Client: Which surface of the target, carbon monoxide dehydrogenase, does this nanobody cover?
The target sequence is: MTVAQEVGRVQRHIEDVWGYVKEMNNWAVNMPGYVDYQEVSEDVSLWTLKVEAGMFKRDVEFTVTKTEFIEPTELTFTLKAKKEGIVGSGSFKASIVDEQTTDIEINLQMVGKGMMEGMINNLLAKTLPNQCKELKDNIKQVLESEEVKSK
The starting nanobody is: QVQLVESGGGLVQAGGSLRLSCAASGNLSPMNEFGWYRQTPGSQRELVATIVNIEGEFAGNTNYVDSVKGRFTISGDNAKNTVYLQMSSLKPEDTAVYYCNLLQLDIRTWKPSQYWGQGTQVTVSS

Consultant: A largely hydrophobic patch, where a helix bearing Met119 and Leu123 lies near Met55 and Phe56. Numbering runs sequentially along each chain, without an antibody scheme. Every structure and effect here is predicted, and none is measured.

Client: Suppose the binder takes Glu33 to His and Glu55 to Asn. Glu33 grazes target Met115, Gly118 and Met119, while Glu55 meets Gly54 and hydrogen-bonds to the Met55 backbone. What happens?

Consultant: Binding would likely weaken greatly, and no reliable pose emerges. Both substitutions remove negative charge, but their effects cannot be separated.

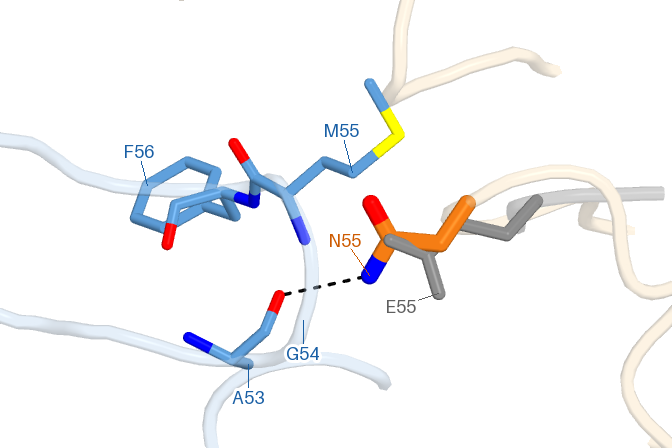
Glu55 to Asn near target Met55 and Phe56, with the old side chain gray, the new one orange and target residues blue. Dashes in these pictures mark polar contacts in a single prediction; the text goes by what most predictions agree on, which may be fewer bonds.

Client: Pro30, like Glu55, rests against target Met55. Does a variant with Pro30 to Tyr and Glu55 to Asp bind less well than the parent sequence?

Consultant: Yes, less well, by prediction. Its placement is uncertain, so contacts cannot show which substitution is responsible.

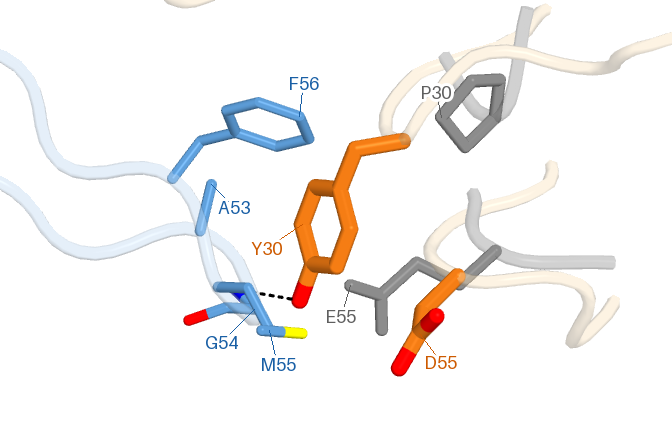
Pro30 to Tyr and Glu55 to Asp near target Gly54, Met55 and Phe56.

Client: Gln104 just brushes target Met119. Could Gln104 to Tyr weaken the interaction?

Consultant: Yes, it likely does. No dependable pose results; perhaps the ring is too bulky here.

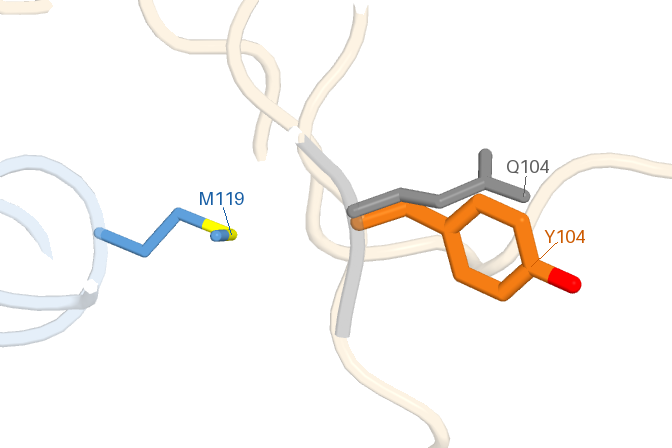
Gln104 to Tyr beside target Met119.

Client: Arg108 has no lasting target contact. Does Arg108 to Glu improve affinity?

Consultant: Yes, predicted affinity improves, and Glu108 joins the parent sequence. It makes no lasting contact either, though its charge may better suit target Arg58 and Lys83 near this CDR3 loop.

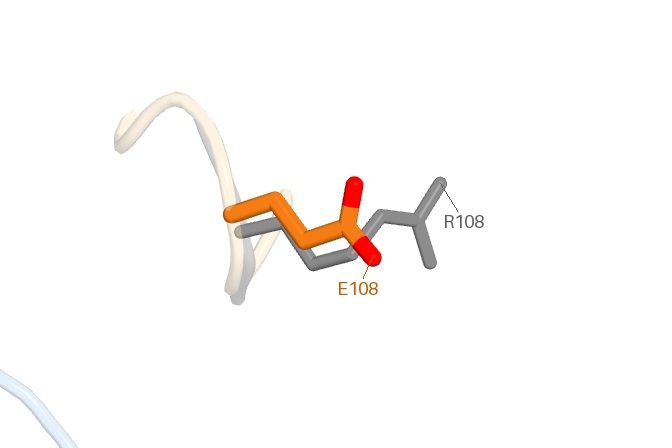
Arg108 to Glu, with no target residue close enough to draw.

Client: Suppose we introduce Ile107 to Tyr, where the isoleucine now only skims target Met55?

Consultant: Probably little change in binding. Tyrosine reaches Met55 and Phe56 without evident gain, so Ile107 stays.

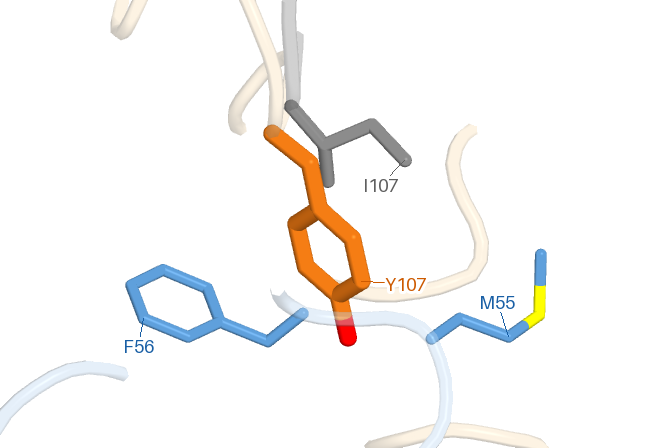
Ile107 to Tyr beside target Met55 and Phe56.

Client: Ile54 touches target Asn122 and Leu123; Leu103 touches Met115, Met116 and Met119. With Ile54 to Ala and Leu103 to Ala, is binding weaker?

Consultant: Yes, far weaker in the prediction, with no trustworthy pose. Trimming both side chains presumably uncovers too much hydrophobic surface.

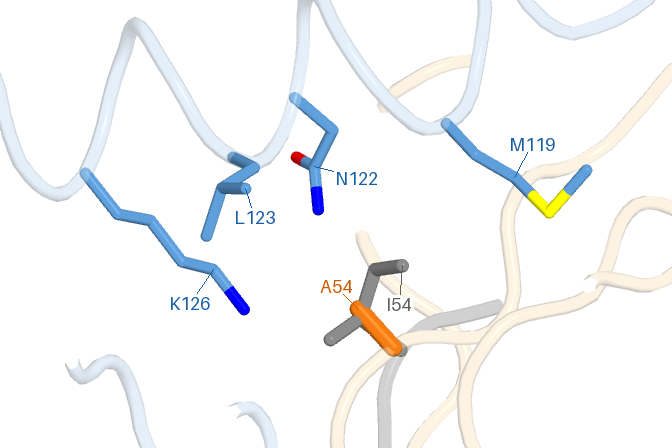
Ile54 to Ala near target Asn122 and Leu123.

Client: Leu105 lies against target Met116 and Met119. Could Leu105 to Tyr weaken the interaction?

Consultant: Yes, it likely weakens it sharply. The binder finds no clear placement, suggesting that a large ring with a polar tip fits these methionines poorly.

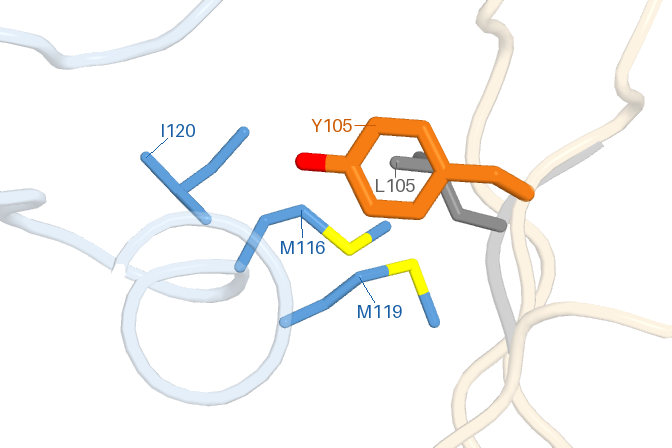
Leu105 to Tyr beside target Met116, Met119 and Ile120.

Client: Do Ile54 to Phe and Glu55 to Asp improve affinity? The old pair touches target Asn122 and Leu123, and Gly54 and Met55, respectively.

Consultant: Yes, predicted affinity rises greatly, and both enter the parent sequence. Phe54 spans target Ala53, Phe56, Leu123 and Lys126, while Asp55 keeps the hydrogen bond to the Met55 backbone. Binder Ile107 gains Phe56, and the backbones of Ile107 and Glu108 bond to Arg58. The ring plausibly bridges the two sides of the patch, though this trial cannot apportion credit.

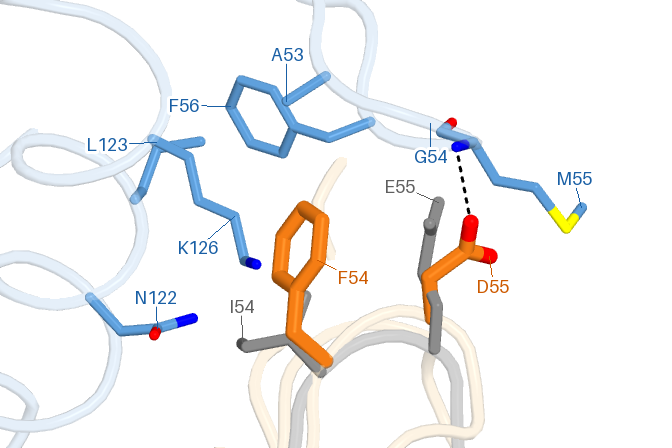
Ile54 to Phe and Glu55 to Asp among target Ala53, Met55, Phe56, Leu123 and Lys126.

Client: Val52 sits on target Gly118, Met119 and Asn122. Suppose we make Val52 to Tyr?

Consultant: Binding would probably weaken. Tyr52 loses Asn122, and binder Glu33 and Leu105 lose Met119. A small side chain seems to fit this close approach to the helix better.

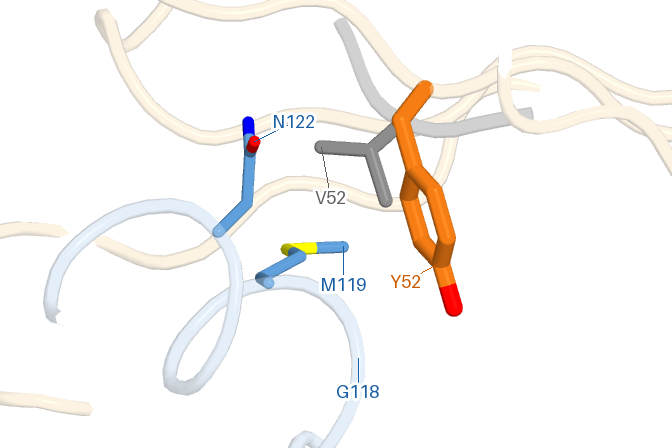
Val52 to Tyr against target Gly118, Met119 and Asn122.

Client: Leu103 touches target Met115 and Met119, and Trp110 covers Phe56, Arg58, Lys83, Glu84 and Ile120. Do Leu103 to Ile and Trp110 to Pro leave binding weaker?

Consultant: Yes, much weaker, as modelled. Ile103 adds Met116, but Pro110 only grazes Arg58 and Lys83, and the Arg58 bonds from binder 107 and 108 vanish. Losing the broad indole is the likelier cause, though it is not isolated.

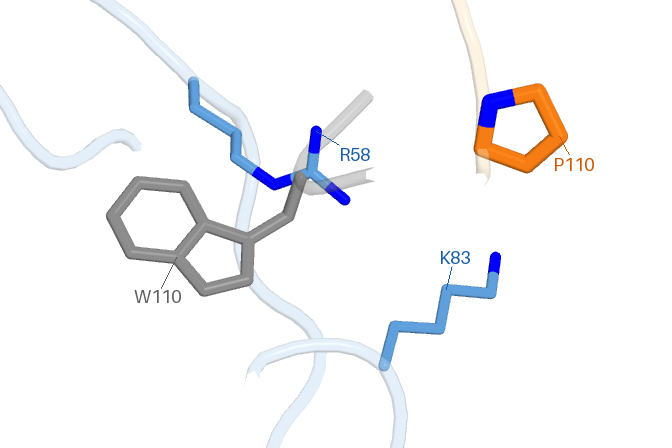
Trp110 to Pro near target Arg58 and Lys83, with the old binder laid onto the new pose.

Client: Could Phe54 to Tyr with Glu108 to Arg weaken the interaction? Phe54 spans target Ala53, Phe56, Leu123 and Lys126, and the Glu108 backbone bonds to Arg58.

Consultant: Yes, it likely weakens it severely. Tyr54 hydrogen-bonds to the Ala53 and Phe56 backbones but leaves Leu123, while Asp55 and Arg108 lack their hydrogen bonds to the target. The hydroxyl may displace the ring, and the positive charge may also cost something.

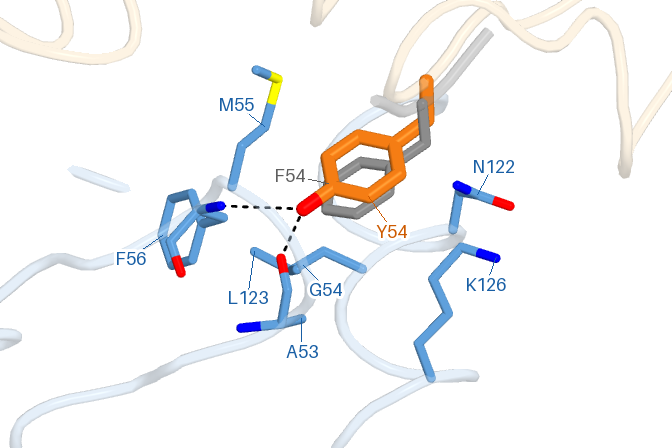
Phe54 to Tyr among target Ala53, Phe56, Leu123 and Lys126.

Client: Met31 touches target Phe56 and Met119; Pro112 touches Met115 and Met116. Do Met31 to Val and Pro112 to Tyr improve affinity?

Consultant: No, predicted affinity is steady, and neither is kept. Val31 retains only Met119, while Tyr112 holds both its methionines. Either both are tolerated or their effects cancel.

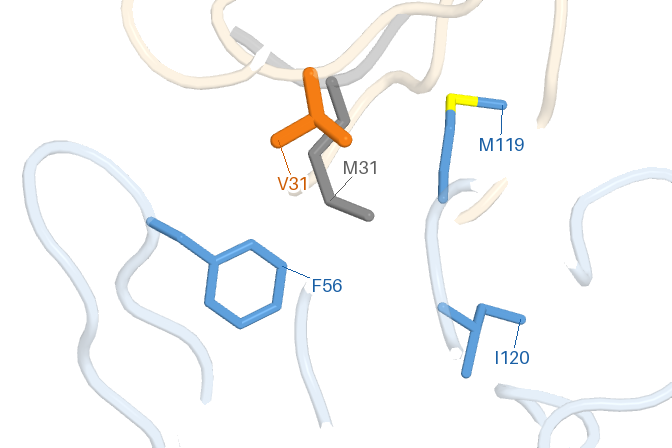
Met31 to Val near target Phe56, Met119 and Ile120.

Client: Suppose we pair Asn32 to Gly with Glu108 to Arg? Asn32 grazes target Met119, and the Glu108 backbone bonds to Arg58.

Consultant: Binding would probably weaken. Gly32 still grazes Met119, but Arg108 merely brushes Arg58. Repulsion between the arginines would fit the earlier trials, although glycine could also loosen CDR1.

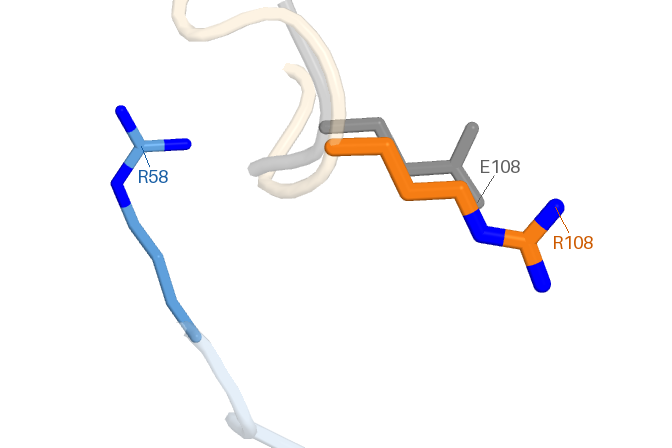
Glu108 to Arg beside target Arg58.

Client: Gln104 now has no consistent target contact. Does the Gln104 to Ala variant bind less well?

Consultant: No, it is expected to bind about as well, and Gln104 stays. Alanine makes no contact either, so this position seems to tolerate trimming better than added bulk.

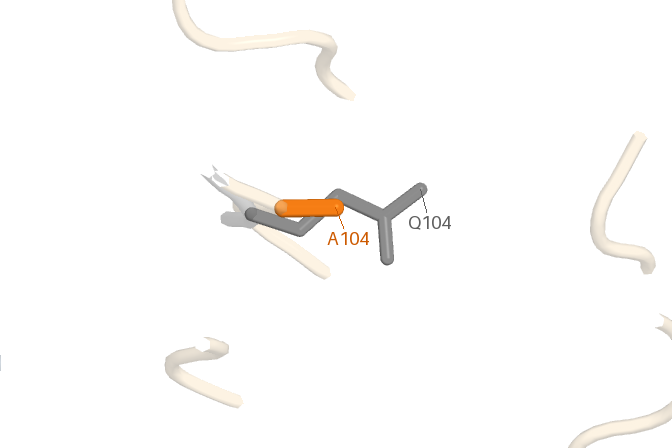
Gln104 to Ala, with no target residue within drawing range.

Client: Could Leu103 to Ile with Leu105 to Phe weaken the interaction? Both leucines touch target Met119, with Leu103 also on Met115 and Leu105 on Met116.

Consultant: Yes, it likely does. Ile103 keeps only Met115. Phe105 retains both its methionines, but binder Phe54 and Ile107 lose Phe56. As with tyrosine, a ring at 105 may crowd the interface, though Ile103 could contribute.

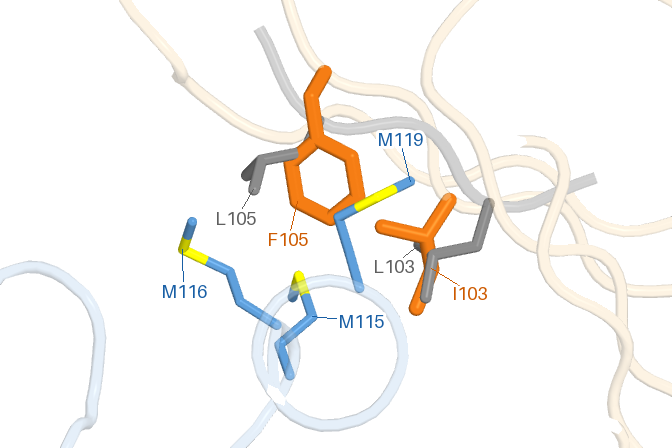
Leu105 to Phe and Leu103 to Ile beside target Met115, Met116 and Met119.

Client: Does Asn32 to Arg, at that glancing contact with target Met119, improve affinity?

Consultant: No, predicted affinity drops. Arg32 still only grazes Met119, while binder Val52 loses Gly118 and Glu108 loses its Arg58 bond. The harm may be indirect.

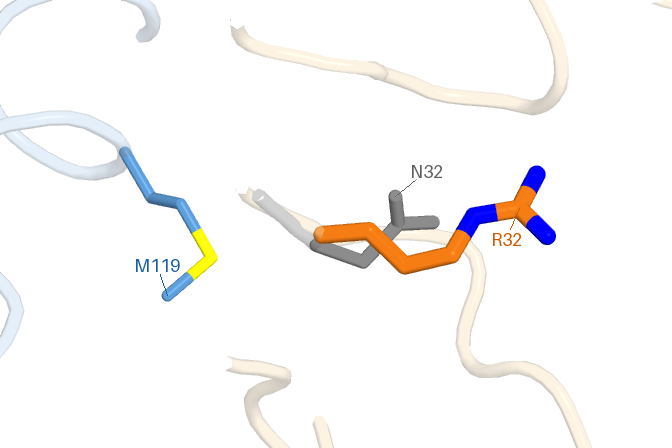
Asn32 to Arg near target Met119.

Client: Suppose we introduce Pro30 to Ile and Pro112 to Leu? Pro30 now lacks a stable contact, and Pro112 touches target Met115 and Met116.

Consultant: Binding would likely improve, and both are kept. Ile30 reaches Met55 and Phe56, Leu112 holds both methionines, and binder Trp110 gains Met116 and a bond to the Lys83 backbone. Added hydrophobic contact may outweigh the loss of the Arg58 bonds and of Leu103's contact with Met119, but neither substitution is isolated.

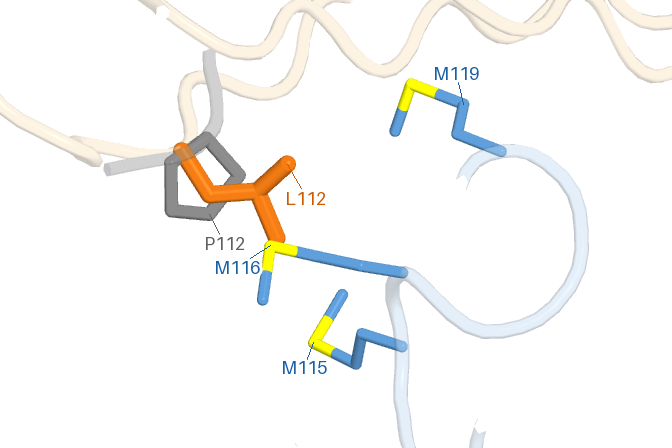
Pro112 to Leu beside target Met115, Met116 and Met119.

Client: Which design is best overall?

Consultant: This last one, predicted to bind far better than the start. It carries Ile30, Phe54, Asp55, Glu108 and Leu112: QVQLVESGGGLVQAGGSLRLSCAASGNLSIMNEFGWYRQTPGSQRELVATIVNFDGEFAGNTNYVDSVKGRFTISGDNAKNTVYLQMSSLKPEDTAVYYCNLLQLDIETWKLSQYWGQGTQVTVSS

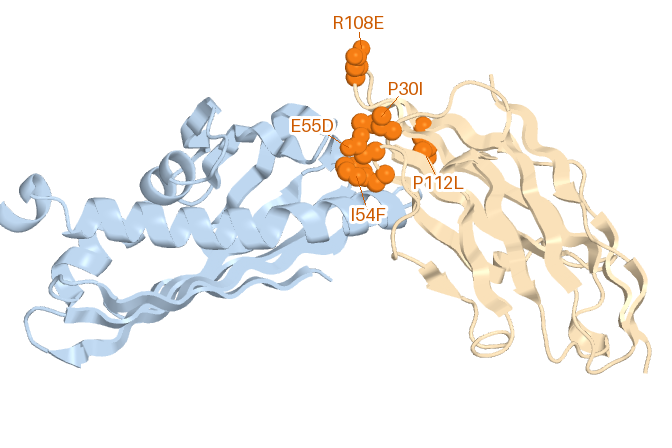
The final complex, with the target pale blue, the binder pale orange and side chains that differ from the start as orange spheres.

Client: What does this target want from a binder?

Consultant: The predictions favor hydrophobic cover of closely matched size. Binder Phe54 bridges target Phe56 and Leu123, and Trp110 spreads from Phe56 and Ile120 to Glu84. Aliphatic side chains at 30, 105 and 112, with Met31 and Ile107, cover the methionines and Phe56, while compact Val52 fits against the helix. Acidic residues suit 55, which bonds to the Met55 backbone, and 108.

The predictions disfavor tyrosine at 52, 104 and 105, and arginine at 32 and 108. On evidence from paired substitutions only, they also argue against phenylalanine at 105, alanine or tyrosine at 54, and replacing Leu103 or Trp110.